Nanobody variants against a bacterial Trm112 family protein

An isoleucine on a helix, surrounded by binder side chains, was the most distinctive residue of this site on a bacterial Trm112 family protein. All structures and binding outcomes described here were computed, not measured.

Target sequence: MGNQAPISEDLLNILRCPVGVHDKTKGDDPGRLRLVNNLWLVCDDSGYKYPIRDGIPVLLPEEGQKWKDVPESELPSVLPPESN

Starting nanobody (VHH): EVQLVESGGGVVQPGGSLRLSCAASGFALRDYLMAWYRQAAGIERELIASIHEWGTIYYVDSVKGRFTISRDNSENTMYLQMNSLRAEDTGLYYCARIDVVAGLRFYWGQGTLVTVSS

Computed backbone of the complex, before any changes:
Amino acid sequence: MGNQAPISEDLLNILRCPVGVHDKTKGDDPGRLRLVNNLWLVCDDSGYKYPIRDGIPVLLPEEGQKWKDVPESELPSVLPPESN
Amino acid sequence: EVQLVESGGGVVQPGGSLRLSCAASGFALRDYLMAWYRQAAGIERELIASIHEWGTIYYVDSVKGRFTISRDNSENTMYLQMNSLRAEDTGLYYCARIDVVAGLRFYWGQGTLVTVSS
Repeated sequence: MGNQAPISEDLLNILRCPVGVHDKTKGDDPGRLRLVNNLWLVCDDSGYKYPIRDGIPVLLPEEGQKWKDVPESELPSVLPPESN
Repeated sequence: EVQLVESGGGVVQPGGSLRLSCAASGFALRDYLMAWYRQAAGIERELIASIHEWGTIYYVDSVKGRFTISRDNSENTMYLQMNSLRAEDTGLYYCARIDVVAGLRFYWGQGTLVTVSS
């Protein structure tokens, strides 16, 4: 009961964007992540967005870059399969 | 090979103190997000505290003000100072390295047992 969140709030509070974490112009603790629609981790410092697949955040720079230019409001509400 | 070895667990009375150590090998501890987790009987491991490579520290509410995470980079060792221990702090304590650069991955030690009892 109550497992609607894809990751724990505690884990969310300690994870960081692998790109945004290096941008010291963004303050003392750059690369913080927000959970959006229970599906995406969004880094406001880098603009990178990362899907959560089966409870595992896909925190890879390549994945984040893929979604960088997609506005947060246009992120898919259902993740496409990664088969190809 | 990445290895993490916890030590310093034991039996202590309520209100007492313990200091846990996590000796790291195969990597430089200062370059990674490191954390302490604990597992009480019958429940899942829970995050206690973490320290980022640049020194930012996080604590869960239940341990704030009582536990202190730290590291000694010259000894490649992370510590958890536990003060004002309570019965509910009893459990198996694990250190963890959390990799986020190549995707999310956890490396765990074997755990060290802390028992808080009168």

Numbering is sequential along each chain, not by an antibody scheme. That isoleucine, target I14, contacted binder L33 in CDR1, L47 in the framework, and S50, H52 and Y58 in CDR2, while CDR3 reached the target loop carrying P57 and L59. Each candidate was made from the template, the best design so far, and compared with it. Mutated residues belong to the binder and their contact partners to the target.

Candidate 1 was G103→D + L104→I in CDR3, where G103 had grazed L59 and L60, and L104 had rested on P57. Predicted affinity was about unchanged, and the starting design remained the template. D103 met I56, I104 touched L11 and P57, and binder V100 shifted from L59 to L15, apparently with no net gain.

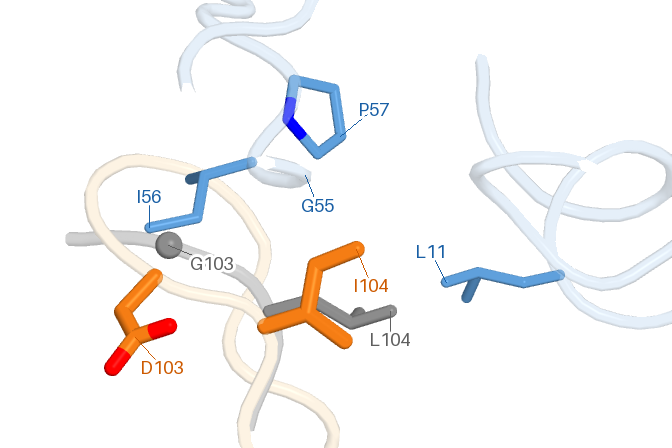
G103→D + L104→I near target L11, I56 and P57 (blue), with old side chains in gray, new ones in orange and the old binder laid onto the new pose. Only one of the repeated predictions is pictured each time, with dashes for its possible hydrogen bonds; the discussion ignores those that don't recur across predictions.

Candidate 2 carried Y58→M + G103→K + F106→L. Y58 had hydrogen-bonded to D10 and N13 and lain against N13 and I14, whereas G103 and F106 hardly reached the target. Computed binding went down. No reliable pose emerged, though losing the tyrosine's ring and hydroxyl was a plausible cause.

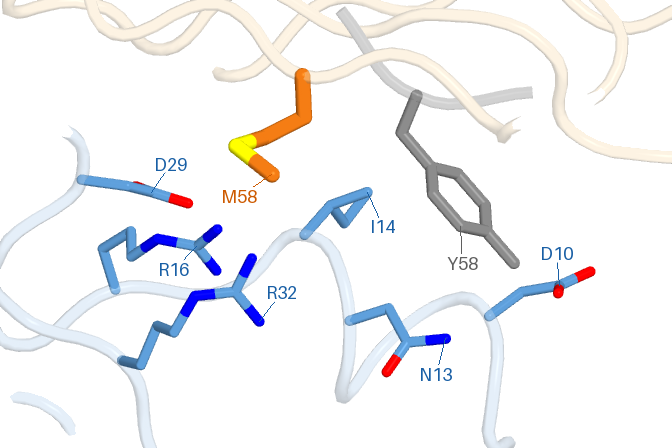
Y58→M beside target D10, N13 and I14.

Candidate 3, A102→Y + F106→Y, changed CDR3 residues at the fringe, A102 near L59 and L60, and F106 near L11. Predicted affinity rose, and this became the template. Both tyrosines stayed peripheral, while binder W54 gained a hydrogen bond to D29 and V100 left L59. These contacts did not clearly explain the gain, and neither mutation could be credited alone.

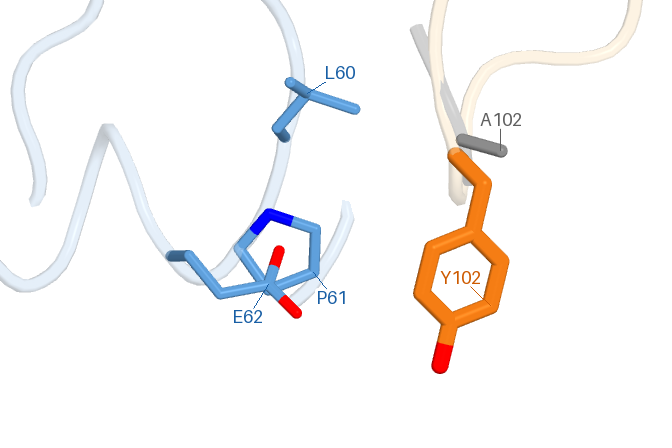
A102→Y beside target L60, P61 and E62.

Candidate 4 combined W54→V + V101→M. W54 in CDR2 had covered R16 and V21 besides bonding to D29, and V101 in CDR3 had only brushed P18 and L59 to P61. It was more likely to bind, by the model, and both mutations were carried forward. V54 kept only V21, M101 settled on L60, and binder V100 regained L59, although H52 lost I14, including a backbone hydrogen bond. Better nonpolar packing by CDR3 may have outweighed the CDR2 losses.

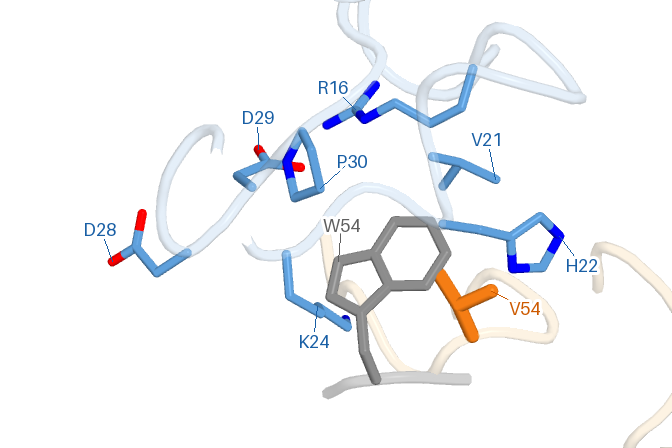
W54→V among target R16, V21, H22 and D29.

In candidate 5, H52→N + V54→W replaced residues that lay against R16 and V21, respectively. The pair was predicted to be tolerated, without displacing the template. W54 spread over P18, V21 and H22, but N52 made little contact, and binder L47 and L104 lost I14 and P57, respectively. Gains and losses may have cancelled.

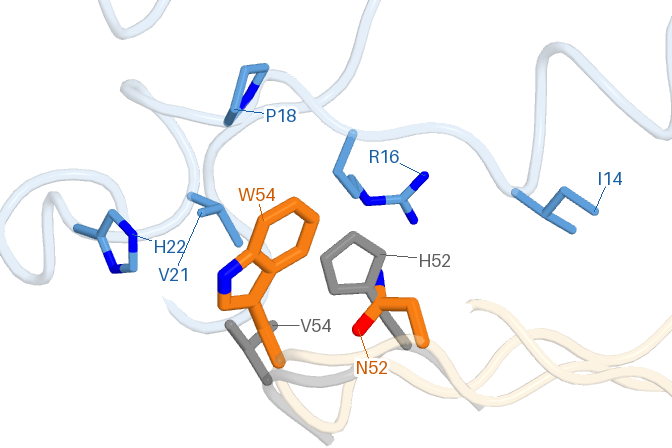
H52→N + V54→W with target R16, P18, V21 and H22.

Candidate 6 was V100→T + G103→Y + L104→M. V100 had sat against L15 and L59, L104 against L11 and P57, and G103 loosely near I56 and P57. Predicted affinity fell. M104 added L15, Y103 stayed marginal, and T100 lost L59. A hydroxyl between two leucines was a possible cost.

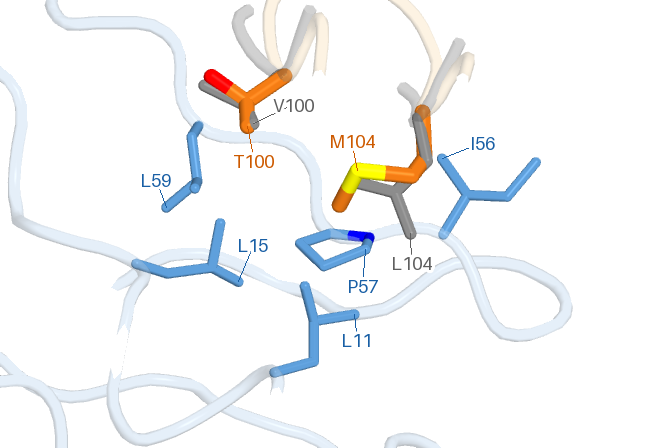
V100→T + L104→M with target L11, L15, P57 and L59.

Candidate 7, V54→I + G103→F, enlarged the valine on V21 and the glycine near I56 and P57. It was less likely to bind, by the model. I54 reached nothing new, F103 found no stable partner, and binder L104 came off P57. Replacing the flexible glycine may have disturbed CDR3.

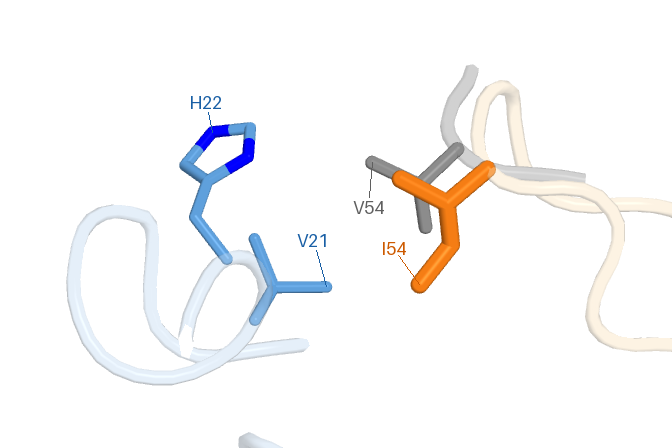
V54→I next to target V21 and H22.

Candidate 8 introduced S50→V + T56→K into CDR2, where S50 had pressed against I14 and T56 had skirted R16 and D29. Computed binding went down sharply, and the binder could not be placed with confidence. A branched valine might have crowded I14, or lysine might have been repelled by R16.

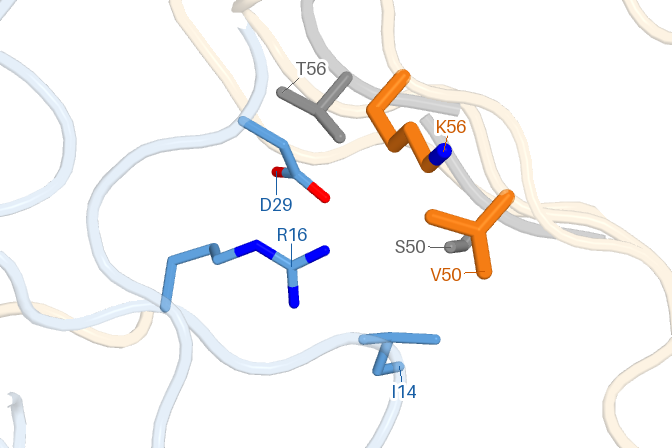
S50→V + T56→K with target I14, R16 and D29.

Candidate 9, S50→H + L104→F, put rings in place of the serine on I14 and the leucine on L11 and P57. It was predicted to be severely damaging. With no dependable pose, crowding at either position was only an inference.

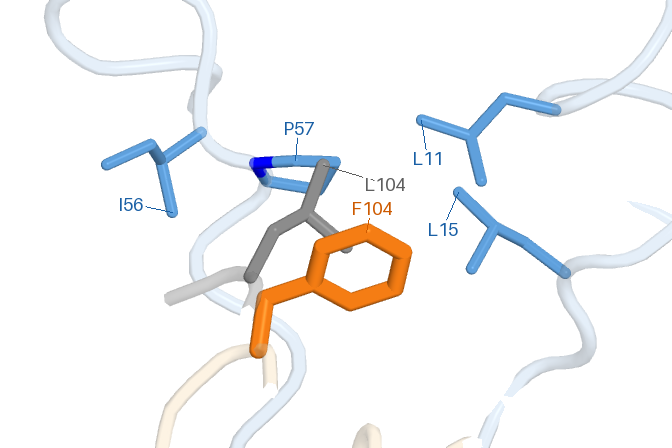
L104→F among target L11, L15, I56 and P57.

Candidate 10 carried V54→F + V100→I, at the valines that met V21 and the L15/L59 pair, respectively. Predicted affinity fell steeply. F54 still touched only V21, and I100 kept L15 but lost L59. Isoleucine may have fitted poorly, but so small a contact change did not explain the size of the drop.

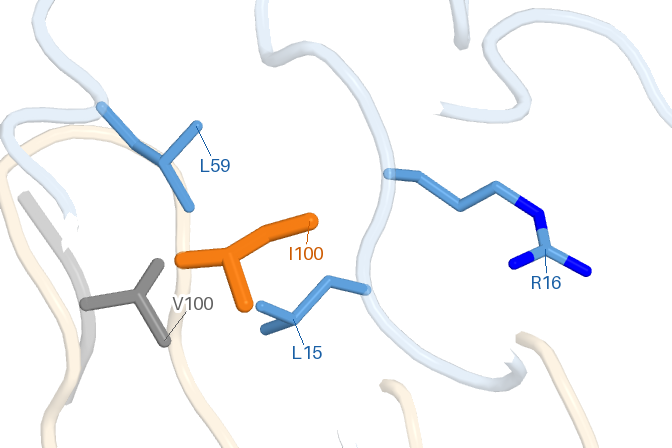
V100→I near target L15, R16 and L59.

Candidate 11 was I98→T + M101→R in CDR3. I98 had grazed I14, and M101 had lain on L60. Computed binding went down. T98 had no consistent contact and R101 only skimmed L59 and L60, suggesting that polar side chains suited these greasy surfaces less well.

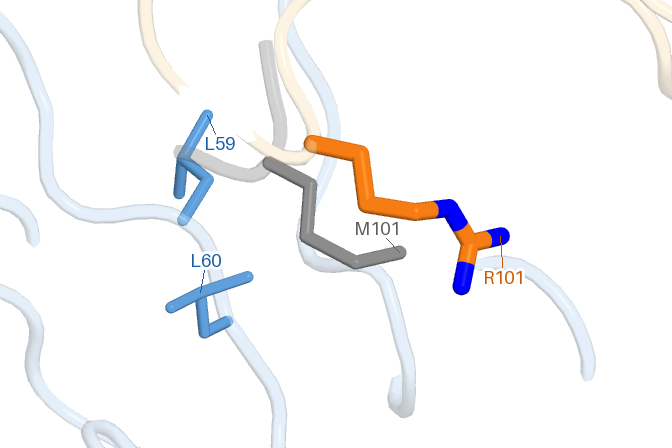
M101→R beside target L59 and L60.

Candidate 12, I98→L + M101→Y, changed the same residues near I14 and on L60. Predicted affinity held about level, and the template was retained. L98 remained marginal and Y101 moved to P18, perhaps offsetting the lost contacts with L60 and, elsewhere in CDR3, with L59 and P57.

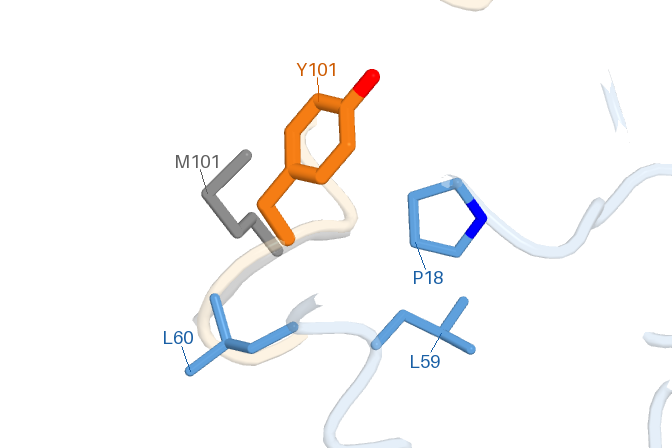
M101→Y with target P18, L59 and L60.

Candidate 13 combined Y58→W + I98→F, replacing the tyrosine bonded to D10 and N13 and the isoleucine at the edge of I14. It was far less likely to bind, by the model. W58 still covered the helix but formed neither hydrogen bond. F98 pressed on L11 and I14, while binder V100 lost L15 and Y102 lost L60. The added bulk probably could not make up for the polar bonds and may have displaced CDR3.

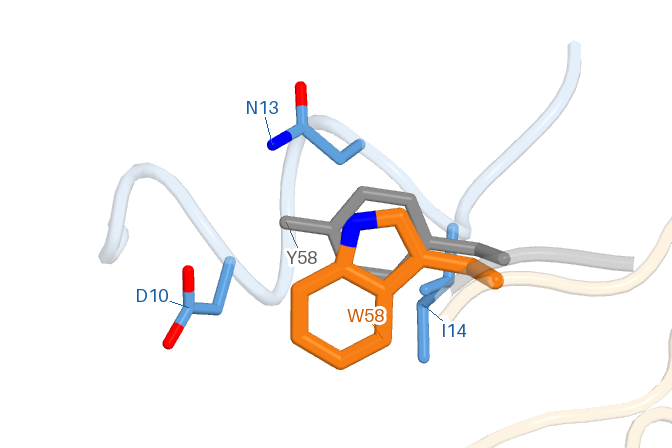
Y58→W against target D10, N13 and I14.

Candidate 14 was S50→N + V100→Y + G103→Y. S50 had touched I14, V100 had bridged L15 and L59, and G103 had contributed little contact. Computed binding went down a long way. N50 and Y100 kept the same partners, Y103 had no lasting one, and binder L104 lost P57. The contacts explained little, although larger residues may have strained the fit.

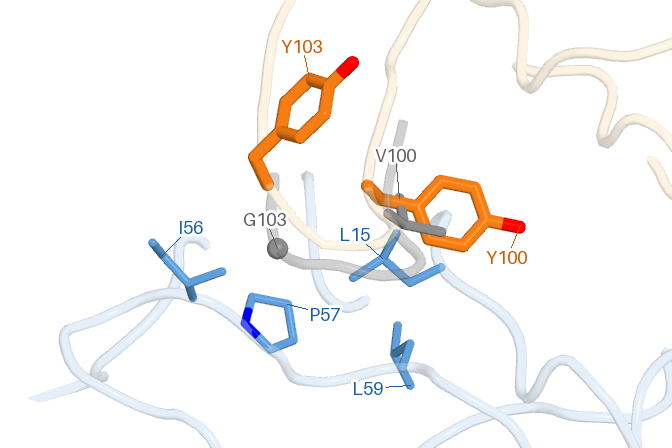
V100→Y + G103→Y with target L15, I56, P57 and L59.

Candidate 15 made the conservative mutations T56→S + V100→I + Y106→F. T56 had been loosely near R16 and D29, V100 on L15 and L59, and Y106 just within reach of L11. Predicted affinity fell. I100 held both leucines, S56 only grazed D29, F106 drifted out of contact, and binder L104 lost P57. As in candidate 10, extra bulk at position 100 was a suspect but was not isolated.

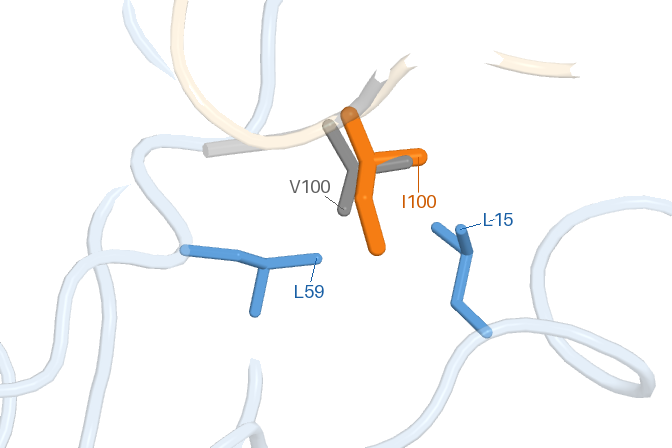
V100→I with target L15 and L59.

Candidate 16 carried H52→D + V54→Y + M101→V, at residues that had rested on R16, V21 and L60, respectively. The set was predicted to be advantageous and became the template. Y54 spanned P18, V21 and H22, and V101 met both L59 and L60. Binder T56 gained R16 and V100 traded L59 for P57, while L47 lost I14 and L104 lost P57. Broader packing on both target loops probably helped. D52 made only faint contact, though its negative charge may have complemented R16.

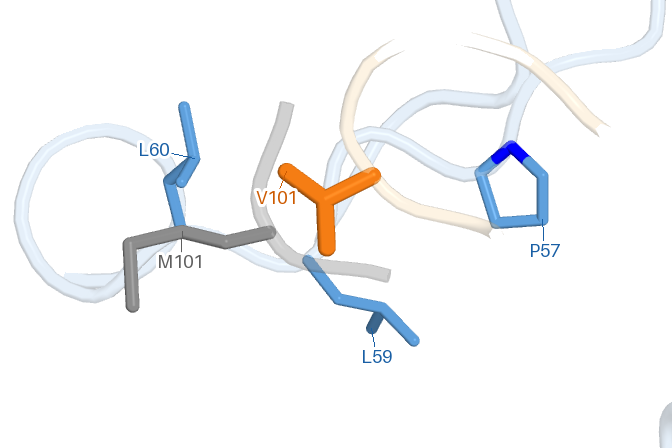
M101→V near target P57, L59 and L60.

Candidate 16 was the best design overall, with predicted affinity far above that of the start and a moderately confident modelled interface. It differed from the start by H52→D + W54→Y + A102→Y + F106→Y, since position 101 had returned to valine.

Final sequence: EVQLVESGGGVVQPGGSLRLSCAASGFALRDYLMAWYRQAAGIERELIASIDEYGTIYYVDSVKGRFTISRDNSENTMYLQMNSLRAEDTGLYYCARIDVVYGLRYYWGQGTLVTVSS

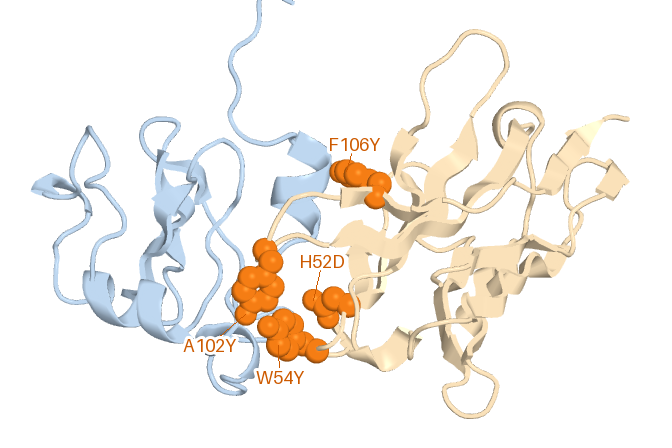
The whole final complex, with the target in pale blue, the binder in pale orange and side chains that differ from the start as orange spheres.

The predictions favored a binder that enclosed target I14 with L33, a small S50 and a Y58 able to hydrogen-bond to N13, with L47 alongside on D10. The target's leucine-rich patch was best matched by modest aliphatic side chains in CDR3: V100 on L15 and P57, V101 on L59 and L60, and L104 on L11. Position 54 accepted several sizes, and in the best design a tyrosine there covered P18, V21 and H22, accompanied by D52 and T56 near R16 and by peripheral tyrosines at 102 and 106.

Because mutations always came in groups, preferences at single positions remained inferences. The predictions went against every candidate that enlarged S50 or replaced Y58 or V100, and against those with a large residue at 103 or polar residues at both 98 and 101.